Substitutions in a nanobody against an ArsR family regulator

The starting design was a 118-residue nanobody (VHH) modelled against a DNA-binding transcriptional regulator of the ArsR family from Pseudomonadota.

Target sequence: MSFDAQRSLTGRQVDEAAGMFSALADPQRLRLLILLAGREASVTELAEAQGEKLSTVSVRLKVLHAARLVGRRREGKSILYHLADDHVLALVASAVEHACENH

Starting design: QVQLVESGGGLVQPGGSLRLSCAASGFTFRYSIMTWVRQAPGKGPEWIAVIDPFGTEDRTDSTKGRFTISRDNAKNTLYLQMTSLKPEDTALYYCAKISAPGFRIDYRGPGTQVTVSS

Modelled complex:
Amino acid sequence: MSFDAQRSLTGRQVDEAAGMFSALADPQRLRLLILLAGREASVTELAEAQGEKLSTVSVRLKVLHAARLVGRRREGKSILYHLADDHVLALVASAVEHACENH
Amino acid sequence: QVQLVESGGGLVQPGGSLRLSCAASGFTFRYSIMTWVRQAPGKGPEWIAVIDPFGTEDRTDSTKGRFTISRDNAKNTLYLQMTSLKPEDTALYYCAKISAPGFRIDYRGPGTQVTVSS
């Protein structure tokens, strides 16, 4: 029995991936990502959709942004959040699909 | 390579119905954001509807209640069901894949012509 463990990811790459999954492990942060799959949105719009205070949703977005799951862009005086890329979309969609499978 | 191929267009009388199809290949269709857009002669493109991988839809107010977007992930196919068609709906209809960042068209098909004549 042999596996070539020396072809594995670096410790930093594993830590970064683990941080990303940690950021996803909260249902309310996951719901934000699902909302952002449908459109870009401001913190105000996301707070209204979650029925939460702006400060609470802003903290969630900071966690997602630090984990590179969301990006943001300025539009006039507003900041609009979006999914970081199509890989994040695929990751979230795959996880939801798997969780909802019937056997 | 990404391919999107629309079908189901044609000539139809006012009040009629059509179902447009868009066959997709070259990307993971079930994890993609997909949209229908139309362009009438002499006009700019008009967004019609969008559907995400979670089944959430949004659509333009101008076709509210008459057009329904849907997807069949097993067949890699996007649909647009159109009812109560009007001469104003005459246009080239094309499907497109949307990029999550920026919410912009990544790839589009060549389109299928819908003509509604009285």

All structures and binding effects here came from computation, not experiment. Numbering is sequential along each chain, with no antibody scheme.

The binder's CDR1 and CDR2 covered a largely nonpolar helical surface. Its F54 lay among target I34, A37, V92, A93 and V96, with binder Y31, I33 and P53 extending the patch, while R30 formed a salt bridge to target E97. In CDR3, K97 paired with target D86, A100 nestled against target L83 and L89, and F103 covered the target loop at G38 and R39. This design was the first baseline, the running best against which a mutant was compared.

1. R30F/Y31P/D52L/A100G was far less likely to bind, by the model. The mutant could not be placed reliably on the target. It removed the R30 salt bridge and the Y31 hydrogen bond to target E97, and proline and glycine may have disturbed the loops, but no single substitution could be blamed.

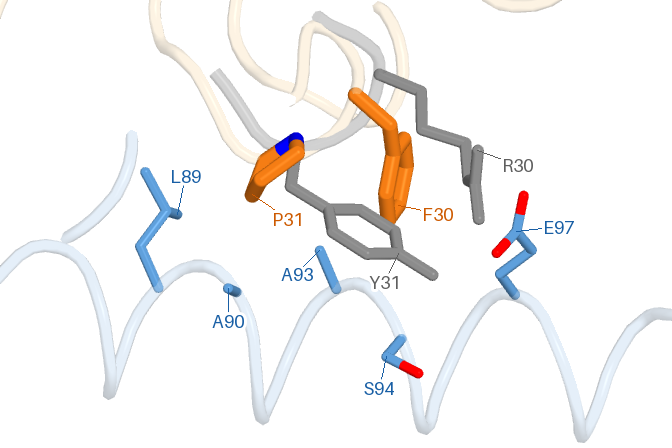
Y31P and R30F laid onto the earlier pose near target A93, S94 and E97, with old side chains gray, new ones orange and target residues blue. In every panel, a dashed line is a polar contact in that particular model; some don't hold up in repeat predictions, and the text doesn't count them.

2. With D52T/S99R/G102Y/F103W, the modelled interface improved. G102 had offered a backbone hydrogen bond to target E40, whereas tyrosine laid a ring against target R73 and H82. The broader W103 reached target A37 as well as G38 and R39, and T52 settled against A37, which aspartate had only grazed. R99 stayed peripheral. Greater surface coverage plausibly helped, though the contributions were not separated. All four substitutions entered the baseline.

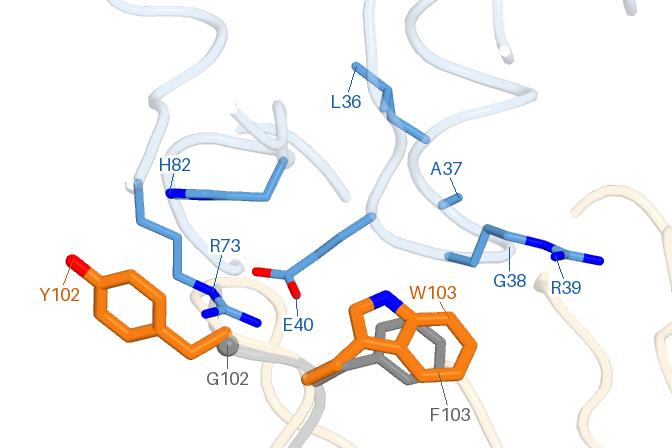
F103W and G102Y beside target A37, G38, R39, R73 and H82.

3. F54M was predicted to destabilize the complex. Methionine kept most of the ring's partners but lost target A37, as did binder I33 and W103, and the K97 salt bridge to target D86 also went. A flexible chain probably filled this patch less well than a flat ring.

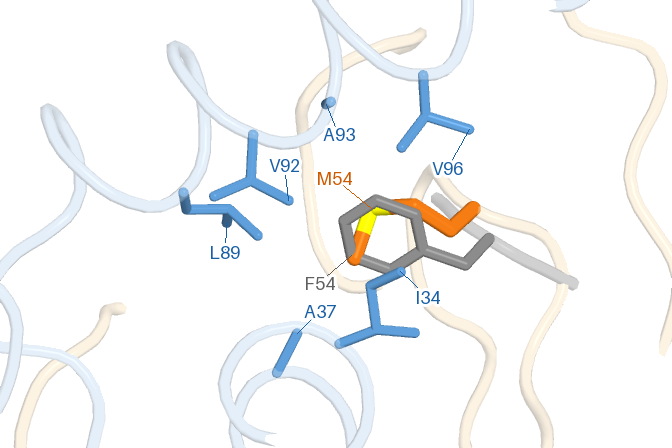
F54M among target I34, A37, V92, A93 and V96.

4. I33M/F54Y/D58W/P101T was expected to be a much weaker binder. No dependable pose emerged, so the new contacts were unknown. The substitutions removed a salt bridge from binder D58 to target R39 and altered residues lying against target A37, L89 and D85, leaving the cause unresolved.

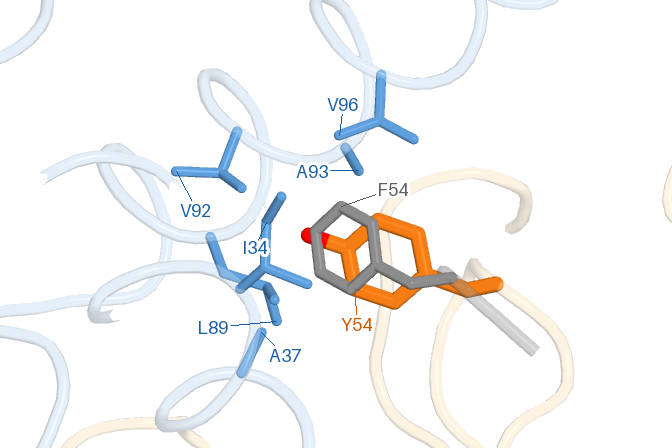
F54Y with target I34, A37, L89, A93 and V96.

5. F54Y/G55N was predicted to stabilize the complex and became the baseline. Tyrosine kept most of the nonpolar contacts, gave up target V92 and hydrogen-bonded to the backbone of target A93. N55, like glycine, made no lasting contact. Elsewhere, binder E57 paired with target R39, and binder R59 bonded to the backbone of target G38 despite nearing the positive R39. A ring with a polar tip seemed to suit the site, though N55 may have helped by shaping the loop. Evidently Y54 was tolerable outside the combination in mutant 4.

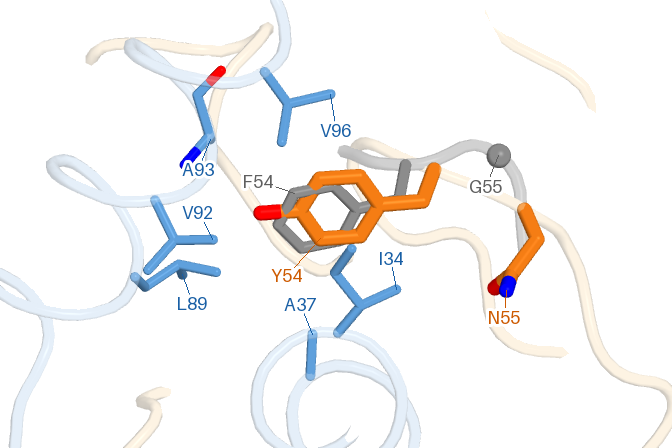
F54Y and G55N near target I34, A37, A93 and V96.

6. A100R made binding far less likely in the model. Alanine had fitted closely against target L83, D85 and D86, with a backbone hydrogen bond to D86. With arginine, no credible binding arrangement was found. Despite the acidic neighbours, there was probably no room for so long a side chain.

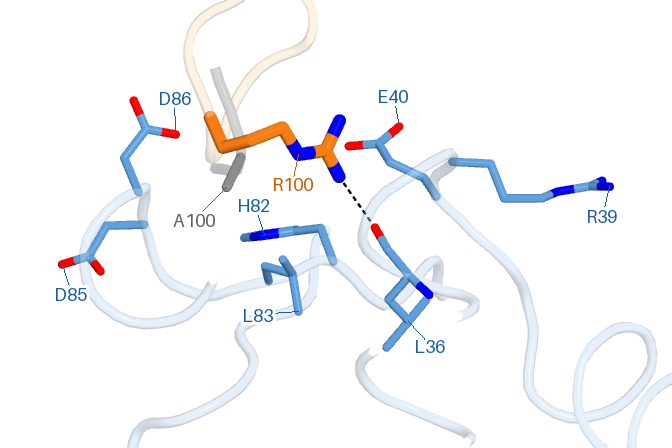
A100R beside target L83, D85 and D86.

7. P101R was expected to be a stronger binder and was carried into the baseline. Proline had rested on target A84 and D85. Arginine lay against target H82 instead, and binder A100 regained a contact with target L89 lost in mutant 2. No new salt bridge appeared, so better packing or a freer backbone seemed a likelier explanation than charge pairing.

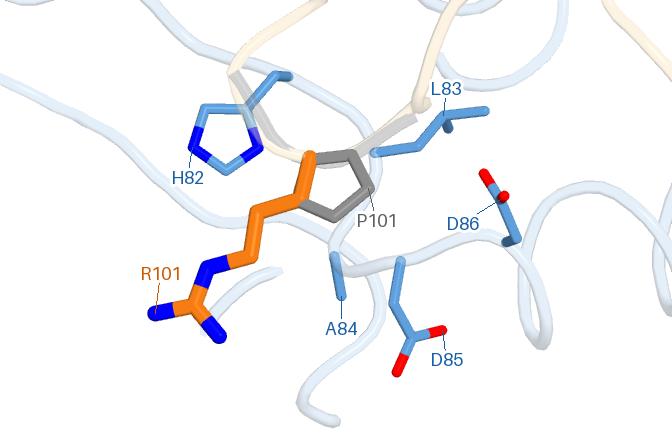
P101R alongside target H82, A84 and D85.

8. The modelled interface deteriorated with Y54F/N55T/R99E/Y102G. F54 recovered target V92 but could not hydrogen-bond to target A93, and G102 gave up the ring's hold on target R73 and H82. Binder positions 55 and 99 remained marginal. The two lost tyrosines were the likeliest causes, in unknown proportion.

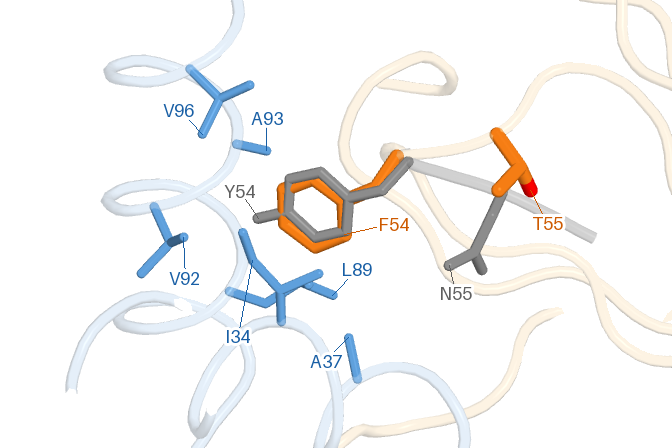
Y54F and N55T near target I34, V92, A93 and V96.

9. Y102N alone was predicted to destabilize the complex severely. Asparagine only brushed target E40, losing both the packing against target R73 and H82 and the backbone hydrogen bond to H82. Binder R101 picked up a backbone bond to H82, but W103 lost its bond to target A37. The large ring appeared to brace neighbouring parts of CDR3 as well as supplying its own contacts.

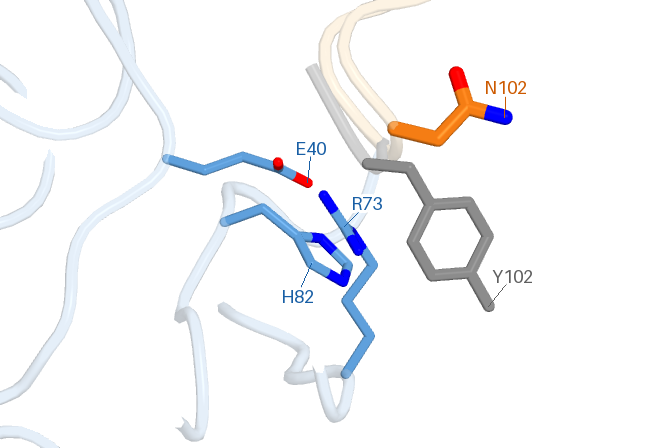
Y102N with target E40, R73 and H82.

10. R101Q/Y102V gave a much weaker predicted binder. Q101 touched target D85 and made a backbone hydrogen bond to target H82, but V102 found no stable partner, and binder A100 loosened from target D85 and D86. Although Q101 may have contributed, this suggested that a short hydrophobic side chain could not stand in for the ring.

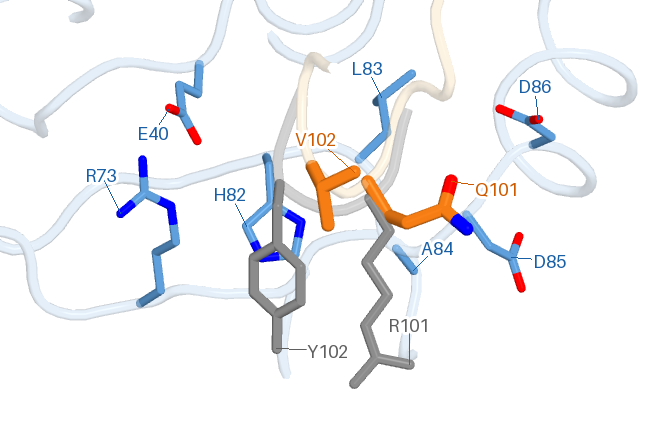
R101Q and Y102V near target R73, H82 and D85.

11. Under Y31R/Y54F/R99Y/R104G, the modelled interface deteriorated sharply. R31 gained a salt bridge to target E97 while losing target A90, and G104 removed a positive charge near target R73. These apparent electrostatic gains came with the loss of Y54's hydrogen bond, and the unchanged binder Y102 came away from target R73 and H82. Those losses may have outweighed the better charge pattern.

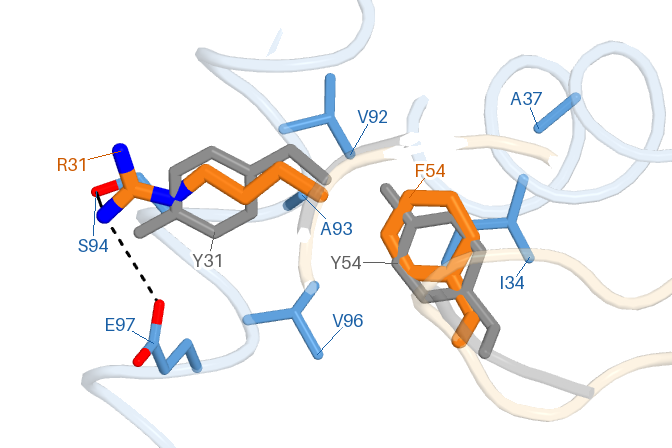
Y54F and Y31R against target A93, S94, V96 and E97.

12. By the model, R30E/E57S was much less likely to bind. E30 turned a salt bridge with target E97 into a like-charge encounter, and S57 abandoned the pairing with target R39. Binder T52, Y54 and R59 each lost an interaction too, suggesting that one or both charge pairs helped seat CDR2.

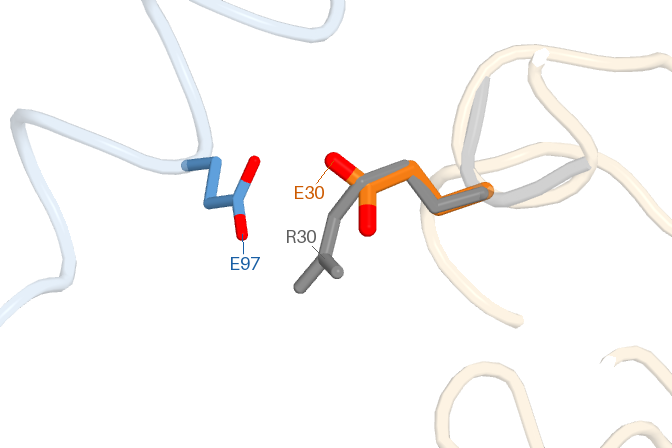
R30E next to target E97.

13. I33L/Y54R was expected to bind far more weakly, and its position on the target was uncertain. I33 had touched target A37 and L89, beside the patch occupied by binder Y54. Burying arginine's charge there would probably be costly, though leucine's different branching could also have mattered.

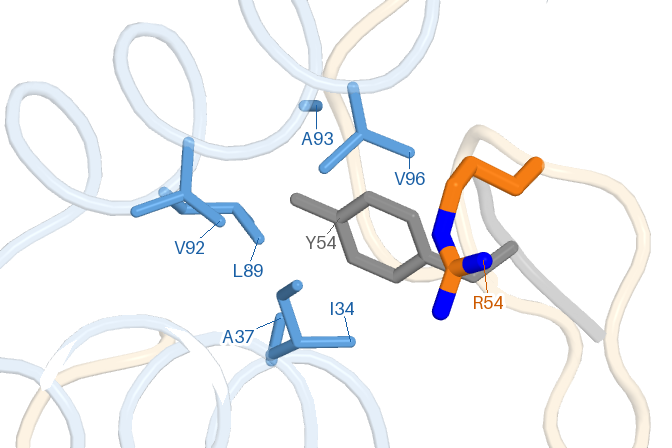
Y54R among target I34, A37, A93 and V96.

14. A100T/W103F was predicted to destabilize the complex. Threonine added hydrogen bonds to target D85 and D86. Phenylalanine still covered target G38, R39 and E40 but lacked the indole NH to bond with the backbone of A37, and binder Y102 lost its backbone bond to target H82. The added polar contacts apparently did not make up for these losses.

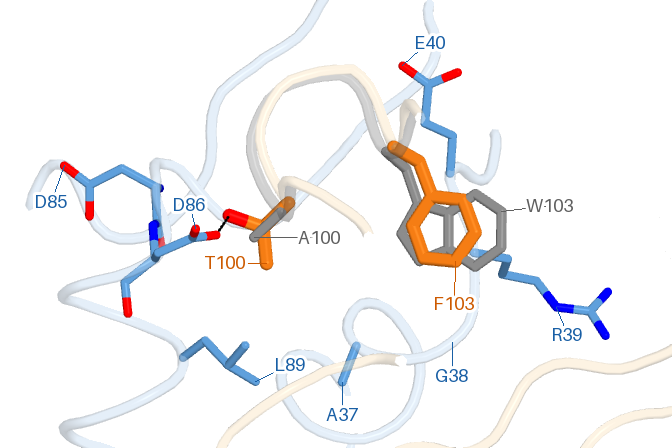
A100T and W103F with target A37, G38, R39, D85 and D86.

15. I98T/Y102N caused a large deterioration of the modelled interface. Binder position 98 only skimmed target D86 before and after. N102 again let go of target R73 and H82, while binder A100 and W103 lost the same contacts as in mutant 9, so Y102N was probably enough to explain the result.

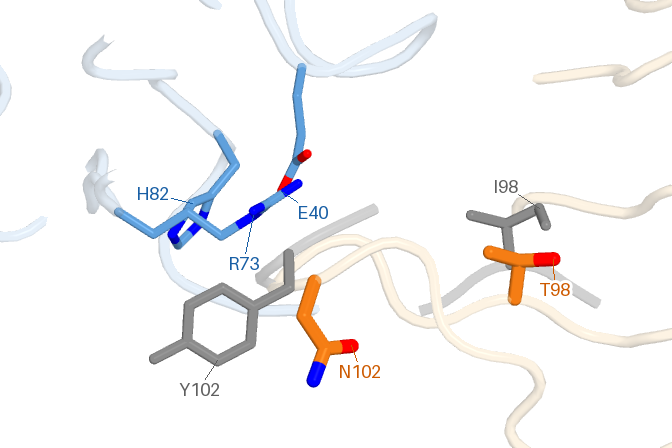
Y102N and I98T, shown with target E40, R73 and H82.

16. T52F was expected to be a far weaker binder. The ring met target G38 in place of A37. Binder I33 lost target A37, P53 lost target L89, and Y54 switched its hydrogen bond from the backbone of target A93 to that of I34. The extra bulk seemed to displace the surrounding patch.

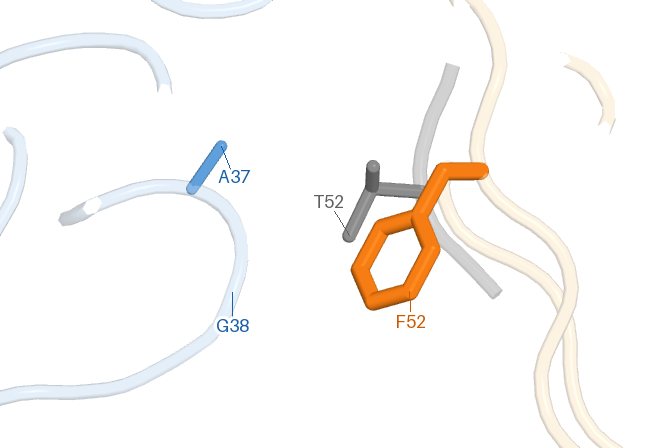
T52F beside target A37 and G38.

The best design overall was mutant 7, carrying D52T/F54Y/G55N/S99R/P101R/G102Y/F103W. It was predicted to be a far stronger binder than the start, with a confidently modelled interface.

Final design: QVQLVESGGGLVQPGGSLRLSCAASGFTFRYSIMTWVRQAPGKGPEWIAVITPYNTEDRTDSTKGRFTISRDNAKNTLYLQMTSLKPEDTALYYCAKIRARYWRIDYRGPGTQVTVSS

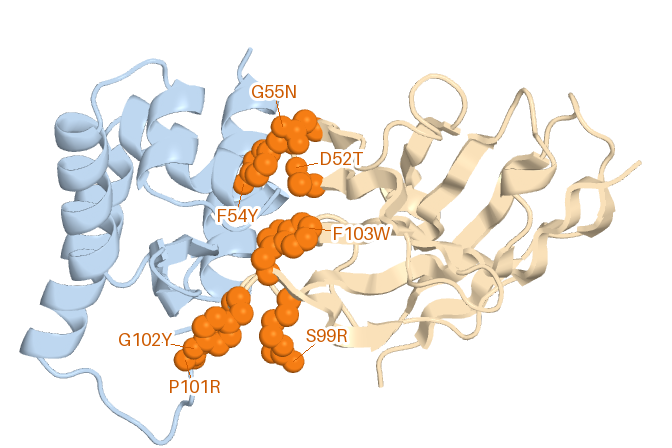
The whole final complex, with the target pale blue, the binder pale orange and side chains that differ from the start as orange spheres.

Against this target, the predictions favored aromatic residues that both covered surface and made hydrogen bonds: binder Y54 on the nonpolar helical patch, Y102 against target R73 and H82, and W103 over target A37 to E40. Single substitutions supported the rings at 54 and 102, whereas W103 was only changed alongside others. The model also preferred small side chains at binder positions 52 and 100, and arginine over proline at 101. The favored design kept salt bridges from binder R30, E57 and K97 to target E97, R39 and D86, respectively. The predictions argued against bulk at binder 52 or 100 and against removing the ring at 54 or 102. Less directly, they disfavored an acidic residue facing target E97 or a charge in the nonpolar patch.